User: An arginine juts from a target helix, with an isoleucine about one turn along. The target is an immunity protein 52 domain-containing protein from Burkholderiales, and the binder is a nanobody, numbered sequentially.

Target: MVAAFHPAVIEASPDGYFEKQVFDDKPGVGWMLYLPKIITQQQVPEAHALIPVPEAGKRQTGTIIVSVTDAPFSVDNPEHVAIANRIEIRLVDQDLLPAYVDI

Starting nanobody: QVQLVESGGGLVQPRGSLRLSCAASGFTSHIYLMSWYRQAPGKEREMVSTIPKYGGRPNYSDSVKGRFTISRDNAKNTVYLHMNSLKPEDTAVYYCNAFNLEGDPWGQGTQVTVSS

Predicted complex (target, then binder):
């Protein structure tokens, strides 16, 4: 598992996911992606979980997007990769995923 | 609405080769994935390969790695599955699937039979 973060964005994905993400110039979802935004399930219906940050009961400032919850994320599982890719496409379509150069 | 039409299936001998095509038509969106799945009689449908329409790299299931290659022609809105070193285990109906933000359309399927 490799975690990468920028001041406002944190990626947590296995080695090799970078080569399978949809947008080479933007953070990938992989297993988990933190964005400093409020993300709703309607915005990313493919995500298995969305974790508010800070925890529920406080004013949310960010979201951890979790692609799959029923098994550890595997870059060799095409269904896992497809779920992560679909979330990336949803985020870009809604202008919610910043390019690395803009973070 | 997006419609998908698969073609190229047929009867082939073991160790043979076949190329499947999936042509997309109708209303297409800006960003989506295209995938091949297969279903043998009495088995669950399984993913074979996926390719992003724009950017990214293709992905394959373990059962087909090194033998199958997915490719795309965006000008024709068509995805191909190049199948080599075919085995009787590859016998199935092969389905094309697309992700177009509004839904997940499927094609009708094309039968591949590897006889021996």
């Amino acid at each position: 598992m490799v975690a990468a973060f920028h001041p406002a964005v944190i990626e947590a994905s296995p080695d090799g996911y970078f080569e399978k993400q949809v947008f080479d110039d933007k953070p990938g979802v992989g297993w988990m992606l933190y964005l400093p935004k409020i993300i709703t399930q309607q915005q990313v219906p493919e995500a298995h979980a969305l974790i508010p940050v800070p925890e529920a009961g406080k004013r949310q400032t960010g979201t951890i997007i979790v692609s799959v919850t029923d098994a550890p994320f595997s870059v060799d599982n095409p269904e896992h990769v497809a779920i992560a890719n679909r979330i990336e496409i949803r985020l870009v379509d809604q202008d919610l995923l910043p390019a690395y150069v803009d973070i | 609405q997006v419609q998908l039409v698969e073609s190229g299936g047929g009867l082939v001998q073991p160790r043979g080769s076949l190329r499947l095509s999936c042509a997309a038509s109708g209303f297409t969106s800006h960003i989506y994935l295209m995938s091949w799945y297969r279903q043998a009689p009495g088995k669950e449908r399984e993913m074979v390969s996926t390719i992003p329409k724009y950017g990214g790299r293709p992905n394959y299931s373990d059962s087909v790695k090194g033998r199958f290659t997915i490719s795309r022609d965006n000008a024709k809105n068509t995805v191909y599955l190049h199948m080599n070193s075919l085995k009787p285990e590859d016998t199935a109906v092969y389905y094309c699937n697309a992700f177009n933000l509004e839904g997940d359309p499927w094609g009708q399927g094309t039968q591949v039979t590897v006889s021996s």

How do they meet?

Expert: That arginine is target R86. The nanobody's CDR3 surrounds it: D104 forms a salt bridge, N97 makes a hydrogen bond, and F99 rests against it and target I89 and R90. CDR2 lies along target E19, K20 and V22, while the framework reaches target D76, P78 and E79. However plausible they seem, all structures and binding effects here are computed, not measured.

User: What do Y32->T in CDR1 and F99->L in CDR3 do to the nanobody?

Expert: Predicted binding is much weaker, and the candidate has no reliable placement. In the parent sequence, the best design so far, Y32 grazes target I89 and F99 covers target R86, I89 and R90. Removing both rings may leave too little surface against the helix, though their effects can't be separated.

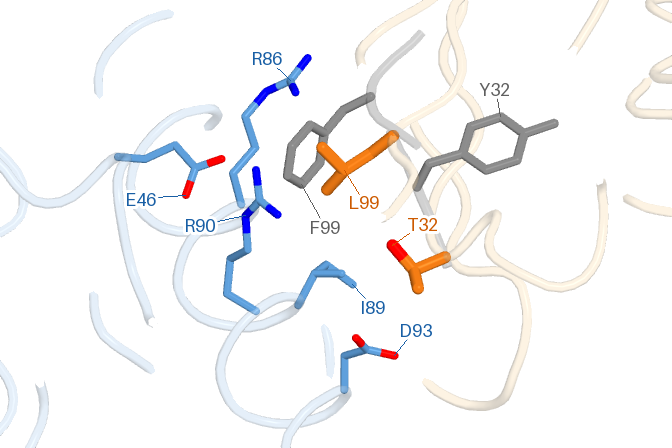
F99->L and Y32->T near target R86, I89 and R90, with old side chains gray, new ones orange and target residues blue. Dashes in these pictures mark polar contacts in a single prediction; the description keeps to bonds found in a majority of the models.

User: What about R57->Y in CDR2 with D104->G?

Expert: The pair is computed to be unfavorable, and the binding mode becomes uncertain. Nanobody R57 pairs with target E19, and D104 with target R86. Neither replacement is charged, so the loss of either salt bridge could be responsible.

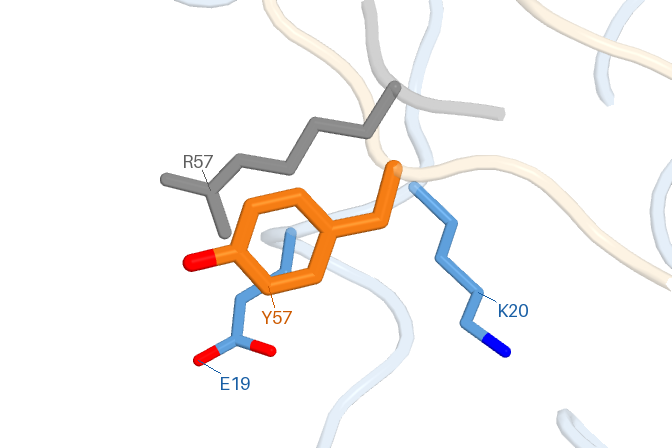
R57->Y beside target E19 and K20.

User: And I31->T with D104->N?

Expert: That is a large predicted loss, with no dependable model of the complex. Nanobody I31 has no consistent target contact, which casts suspicion on position 104: asparagine resembles aspartate but lacks the charge that complements target R86. An effect of I31->T on CDR1's shape remains possible.

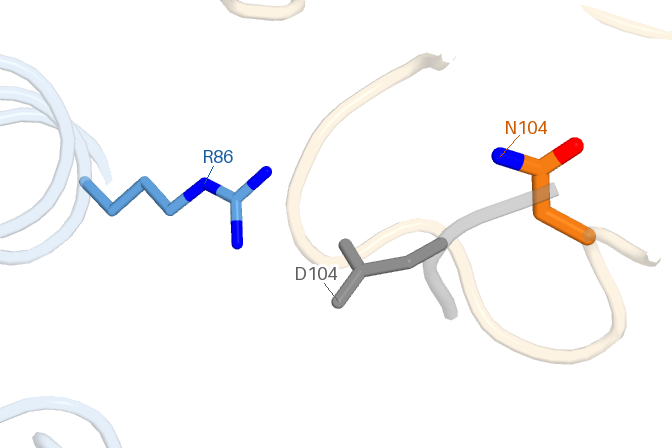
D104->N near target R86, with the candidate laid onto the parent's pose.

User: How does H30->R fare in CDR1?

Expert: Predicted binding is essentially unchanged. Neither side chain engages the target steadily. The nanobody shifts, so its R57 meets target F18 and its N59 bonds to the backbone of target K20, while its N97 lets go of target R86. These changes may offset one another, and the starting sequence remains the parent.

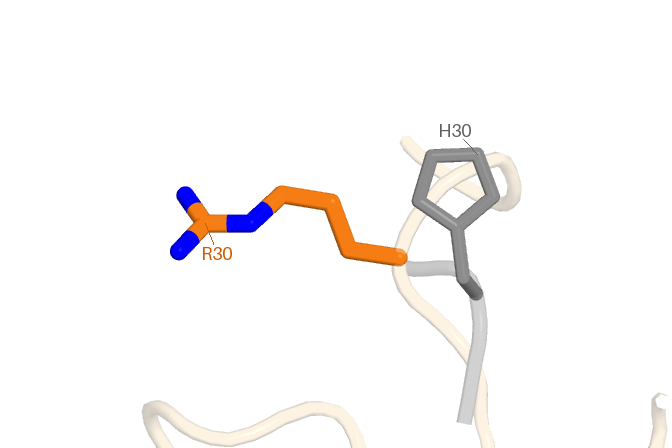
H30->R, with no target residue close enough to be drawn.

User: What happens with G56->Y and F99->N?

Expert: They are expected to reduce affinity, and no convincing arrangement emerges. Nanobody G56 makes a backbone hydrogen bond with target V22, which a bulky tyrosine might disturb. At 99, a small polar amide replaces the ring lying on the target helix. Either could explain the result.

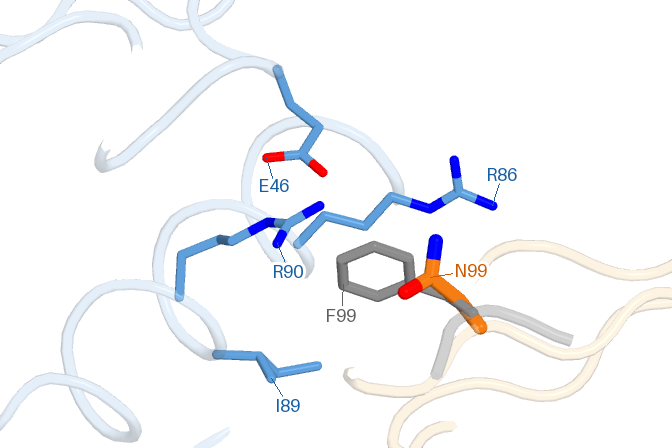
F99->N near target E46, R86, I89 and R90, with the candidate laid onto the parent's pose.

User: What does P52->L do in CDR2?

Expert: It is predicted to improve binding greatly. The proline only brushes target N85, whereas leucine settles against V22 in a target loop. Burying two nonpolar side chains together is a likely reason, and removing proline may also let CDR2 adjust. This candidate becomes the parent sequence.

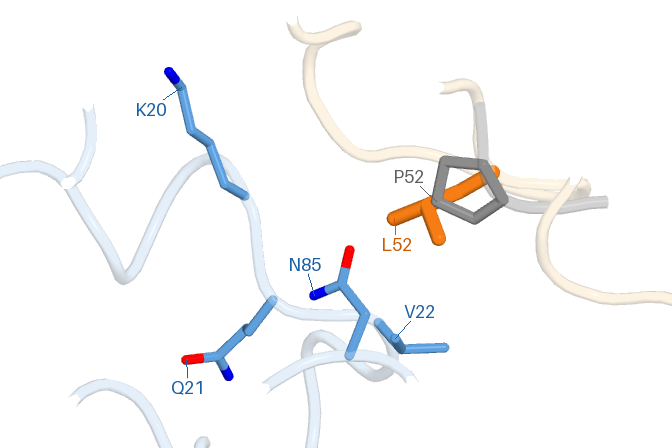
P52->L among target K20, Q21, V22 and N85.

User: How about G55->T with R57->K in the same loop?

Expert: Predicted binding is stronger. In the current parent, nanobody R57 rests on target E19 and shares a backbone hydrogen bond with it. Lysine lies along target E19 and K20, bonds to the backbone of Q21 and forms a salt bridge with D24. Nanobody T55 skims target V22, where glycine had no stable contact. Elsewhere, nanobody S61 gains target P78 and N59 leaves target V81. The lysine looks like the larger contributor, but it isn't tested alone. Both mutations carry forward.

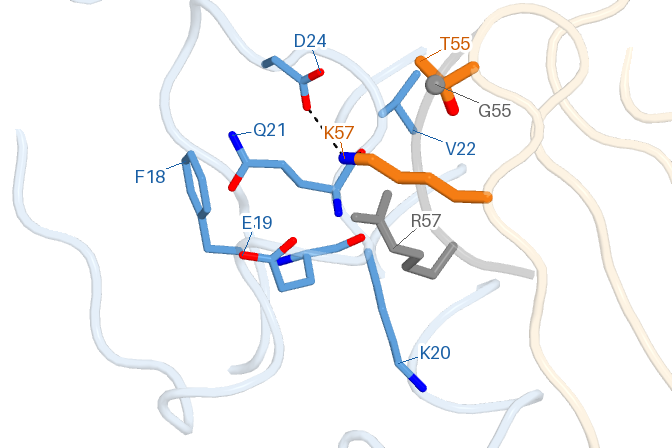
R57->K and G55->T beside target E19, K20, Q21, V22 and D24.

User: What is the effect of F99->Q?

Expert: It is computed to be strongly unfavorable. Phenylalanine sits against target E46, R86, I89 and R90, while glutamine holds on to none of them. The nanobody moves: its H30 and Y32 find new partners on the helix, but its L33 leaves target A82 and its M47 leaves target P78 and E79. This single mutation suggests that the ring anchors the pose, since a flat face suits both isoleucine and the long arginine side chains.

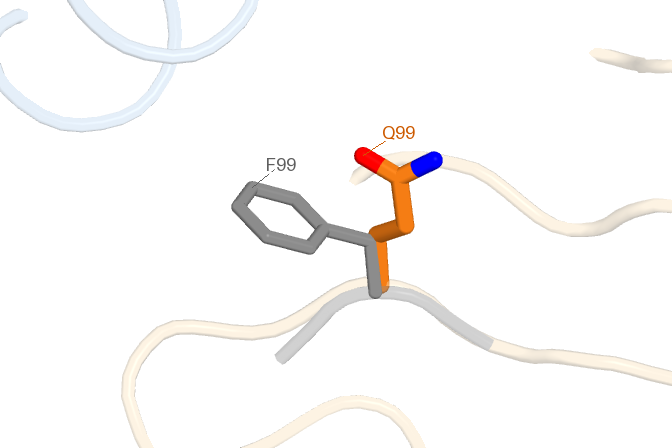
F99->Q, with the old binder laid onto the new pose and no target residue close enough to be drawn.

User: And T55->G with K57->T?

Expert: The result is a predicted loss. Nanobody position 55 gives up its light touch on target V22. Threonine at 57 makes a backbone hydrogen bond with target E19, but lacks lysine's links to target Q21 and D24. Among other rearrangements, the salt bridge from nanobody K65 to target D76 disappears. This fits a benefit from lysine's reach and charge, though the two positions again change together.

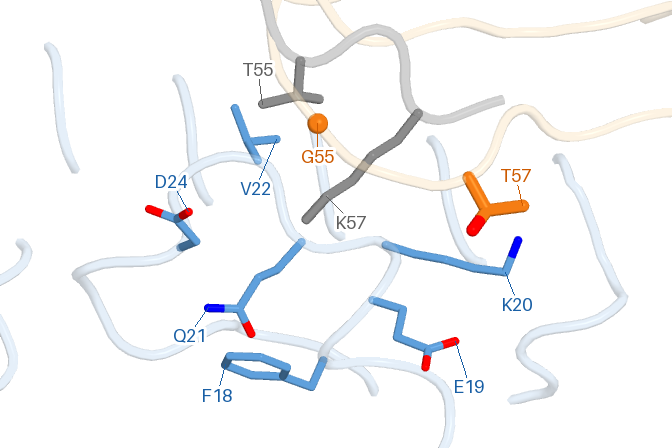
K57->T and T55->G beside target E19, Q21, V22 and D24.

User: What does L33->S do in CDR1?

Expert: It is predicted to impair binding. Leucine now rests on target A82, and serine makes no lasting contact. Nanobody N59 also trades its packing on target K20 for V81. The short side chain probably leaves a gap beside the helix.

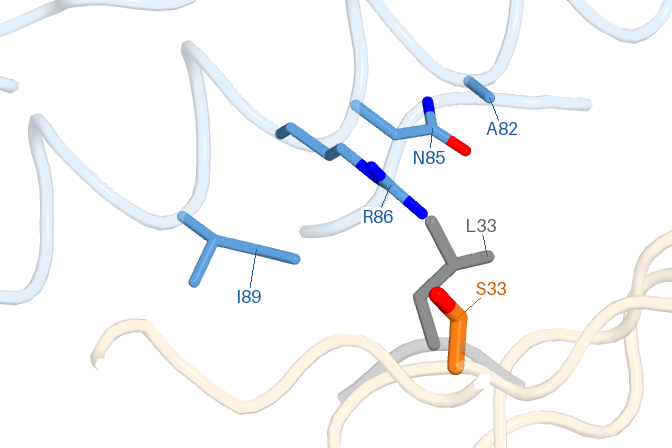
L33->S facing target A82, N85, R86 and I89.

User: How does L52->N compare with the parent?

Expert: It is expected to reduce affinity sharply. Asparagine hydrogen-bonds to the backbone of target V22 but gives up leucine's packing against that residue. Nanobody L33 slides from target A82 to I89, Y54 meets target F23, and M47 loses target E79 and A82. Apparently a polar bond is a poor substitute for nonpolar contact here.

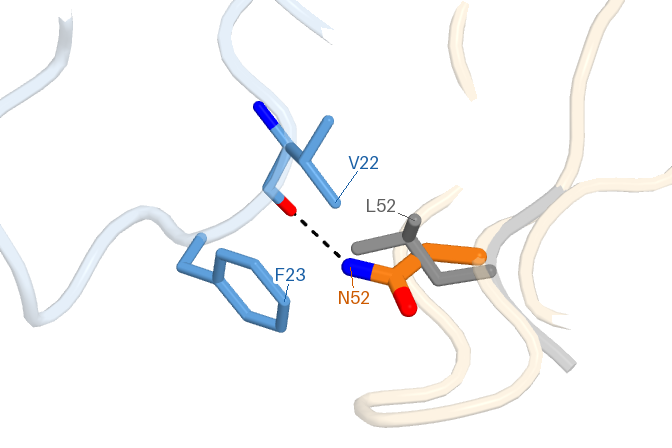
L52->N near target V22 and F23, with the old binder laid onto the new pose.

User: What about Y32->F with L101->W?

Expert: Predicted binding is weaker. Phenylalanine at 32 keeps tyrosine's contacts with target F23 and I89 and adds V22. In CDR3, L101 lies against target I89, R90 and D93, with a hydrogen bond from its backbone to R90, and tryptophan retains only D93. That points tentatively to the tryptophan being too bulky.

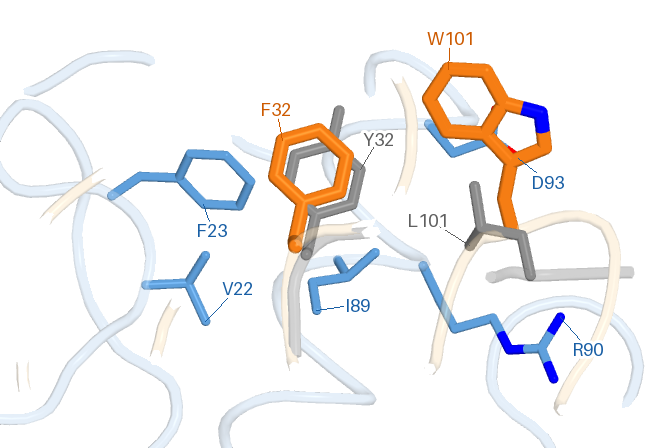
L101->W and Y32->F near target V22, F23, I89, R90 and D93.

User: And Y32->I with L52->I?

Expert: Together they bring a large predicted loss. Nanobody I32 keeps target I89 but loses F23, while I52 still touches target V22. Nanobody L33 also comes off target A82, and N59 stops packing on target K20. Isoleucine branches close to the backbone and may fit one of these loops poorly, but the contacts don't fully explain so steep a drop.

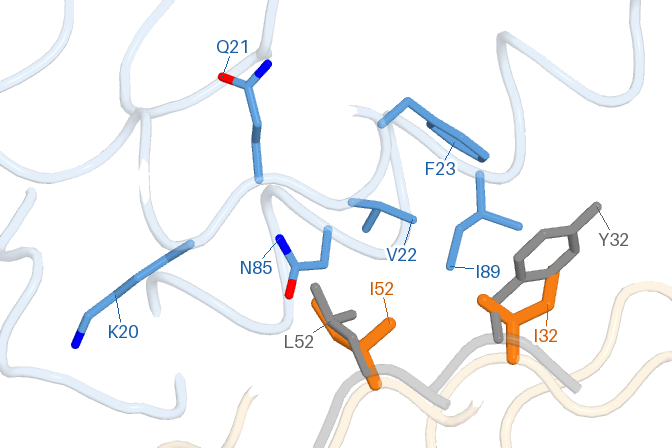
L52->I and Y32->I near target V22, F23, N85 and I89.

User: What comes of Y32->H with N100->T?

Expert: The combination is expected to enhance affinity. Histidine keeps target I89 and loses F23, and threonine just reaches target R90, where asparagine had no regular contact. Nanobody L33 loses its packing on target A82, L101 leaves target I89, and D62 comes near the similarly charged target D76. These contacts don't account for the gain, and neither mutation can be credited alone. Both enter the parent sequence.

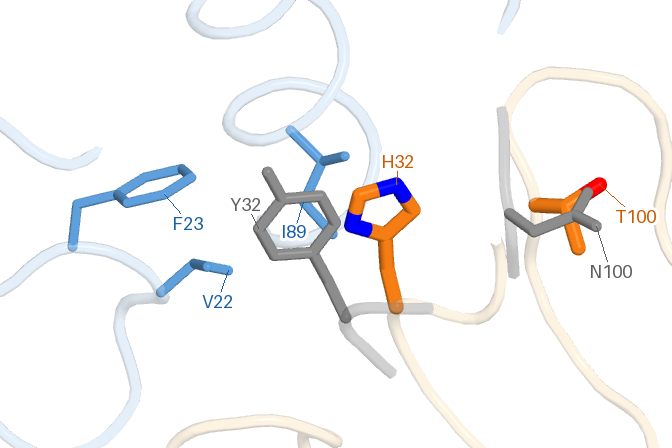
Y32->H and N100->T, with target V22, F23 and I89.

User: What do L33->E and F99->W do?

Expert: They leave predicted affinity about level. Leucine at 33 now only grazes target A82 and R86, while glutamate forms a salt bridge with R86. Tryptophan covers target R86, I89 and R90 as phenylalanine does, but misses E46. Nanobody N97 and D104 lose their bonds to target R86, and N59 its packing on target K20. The arginine seems to swap partners without a net benefit, and the parent stays.

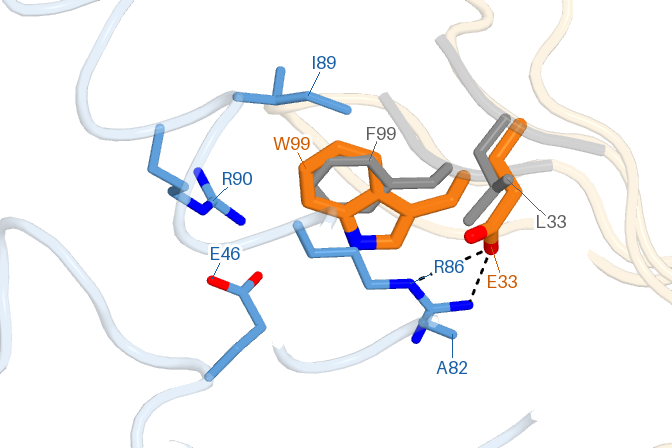
F99->W and L33->E around target E46, A82, R86, I89 and R90.

User: How about F99->R with L101->F?

Expert: They are predicted to impair binding severely, and the nanobody's position can't be trusted. Arginine at 99 would put a positive charge where the ring meets target R86 and R90, so repulsion is plausible. Phenylalanine at 101 may also crowd leucine's place by target R90 and D93.

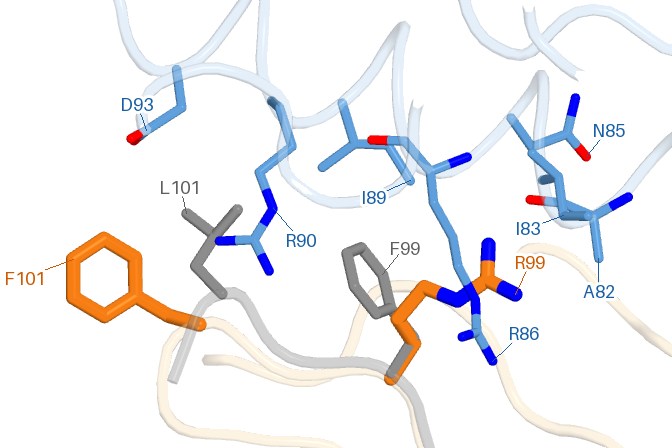
F99->R and L101->F near target R86, I89, R90 and D93, with the candidate laid onto the parent's pose.

User: And N59->D with L101->I?

Expert: The pair is computed to be roughly neutral. At nanobody position 59, the hydrogen bond to target K20 becomes a salt bridge, and packing on target K20 and P78 persists. Isoleucine at 101 reproduces leucine's contacts with target R90 and D93. The cost of stripping water from the new charge may cancel its benefit. The parent is kept.

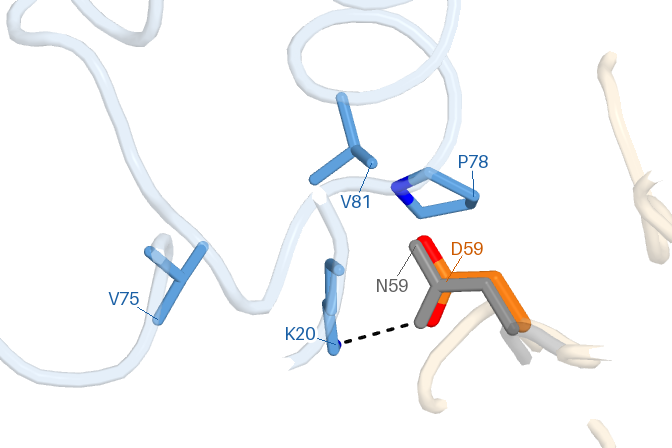
N59->D near target K20, V75, P78 and V81.

User: Which design comes out best overall?

Expert: The one carrying Y32->H, P52->L, G55->T, R57->K and N100->T. Its predicted binding is much stronger than the starting nanobody's, and its interface is modelled with confidence.

Final nanobody: QVQLVESGGGLVQPRGSLRLSCAASGFTSHIHLMSWYRQAPGKEREMVSTILKYTGKPNYSDSVKGRFTISRDNAKNTVYLHMNSLKPEDTAVYYCNAFTLEGDPWGQGTQVTVSS

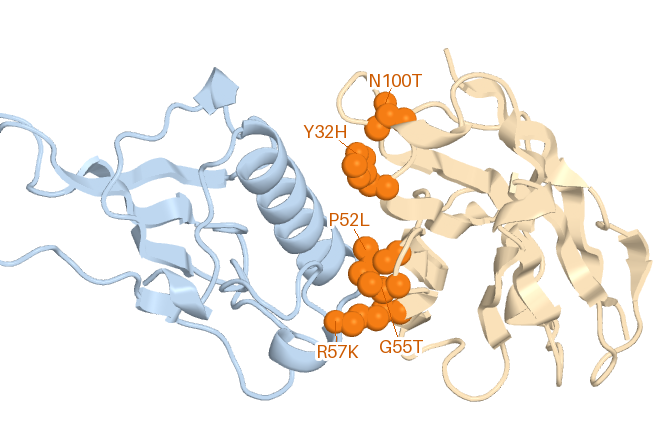
The whole final complex, with the target pale blue, the binder pale orange and side chains that differ from the start as orange spheres.

User: So what does this target want from a binder?

Expert: The predictions favor two nonpolar anchors, the positions with the clearest single-mutation evidence. One is an aromatic ring at nanobody 99 over target R86, I89 and R90, with phenylalanine retained and tryptophan tolerated alongside E33. The other is leucine at nanobody 52 against target V22.

Around them, the predictions favor complementary charges: nanobody D104 for target R86, K57 for target D24, and asparagine or aspartate at 59 for target K20. Leucine or isoleucine suits nanobody 101 by target R90 and D93. These preferences, like H32, T55 and T100, rest on paired mutations and are less certain. Framework M47, S61 and K65 support the interface around target D76 and P78, but are never varied.

The predictions argue against polar replacements at nanobody 52 or 99 and against shrinking L33 to serine. More tentatively, they disfavor a positive charge at 99, large rings at 101 and leaving target R86 without an acidic partner.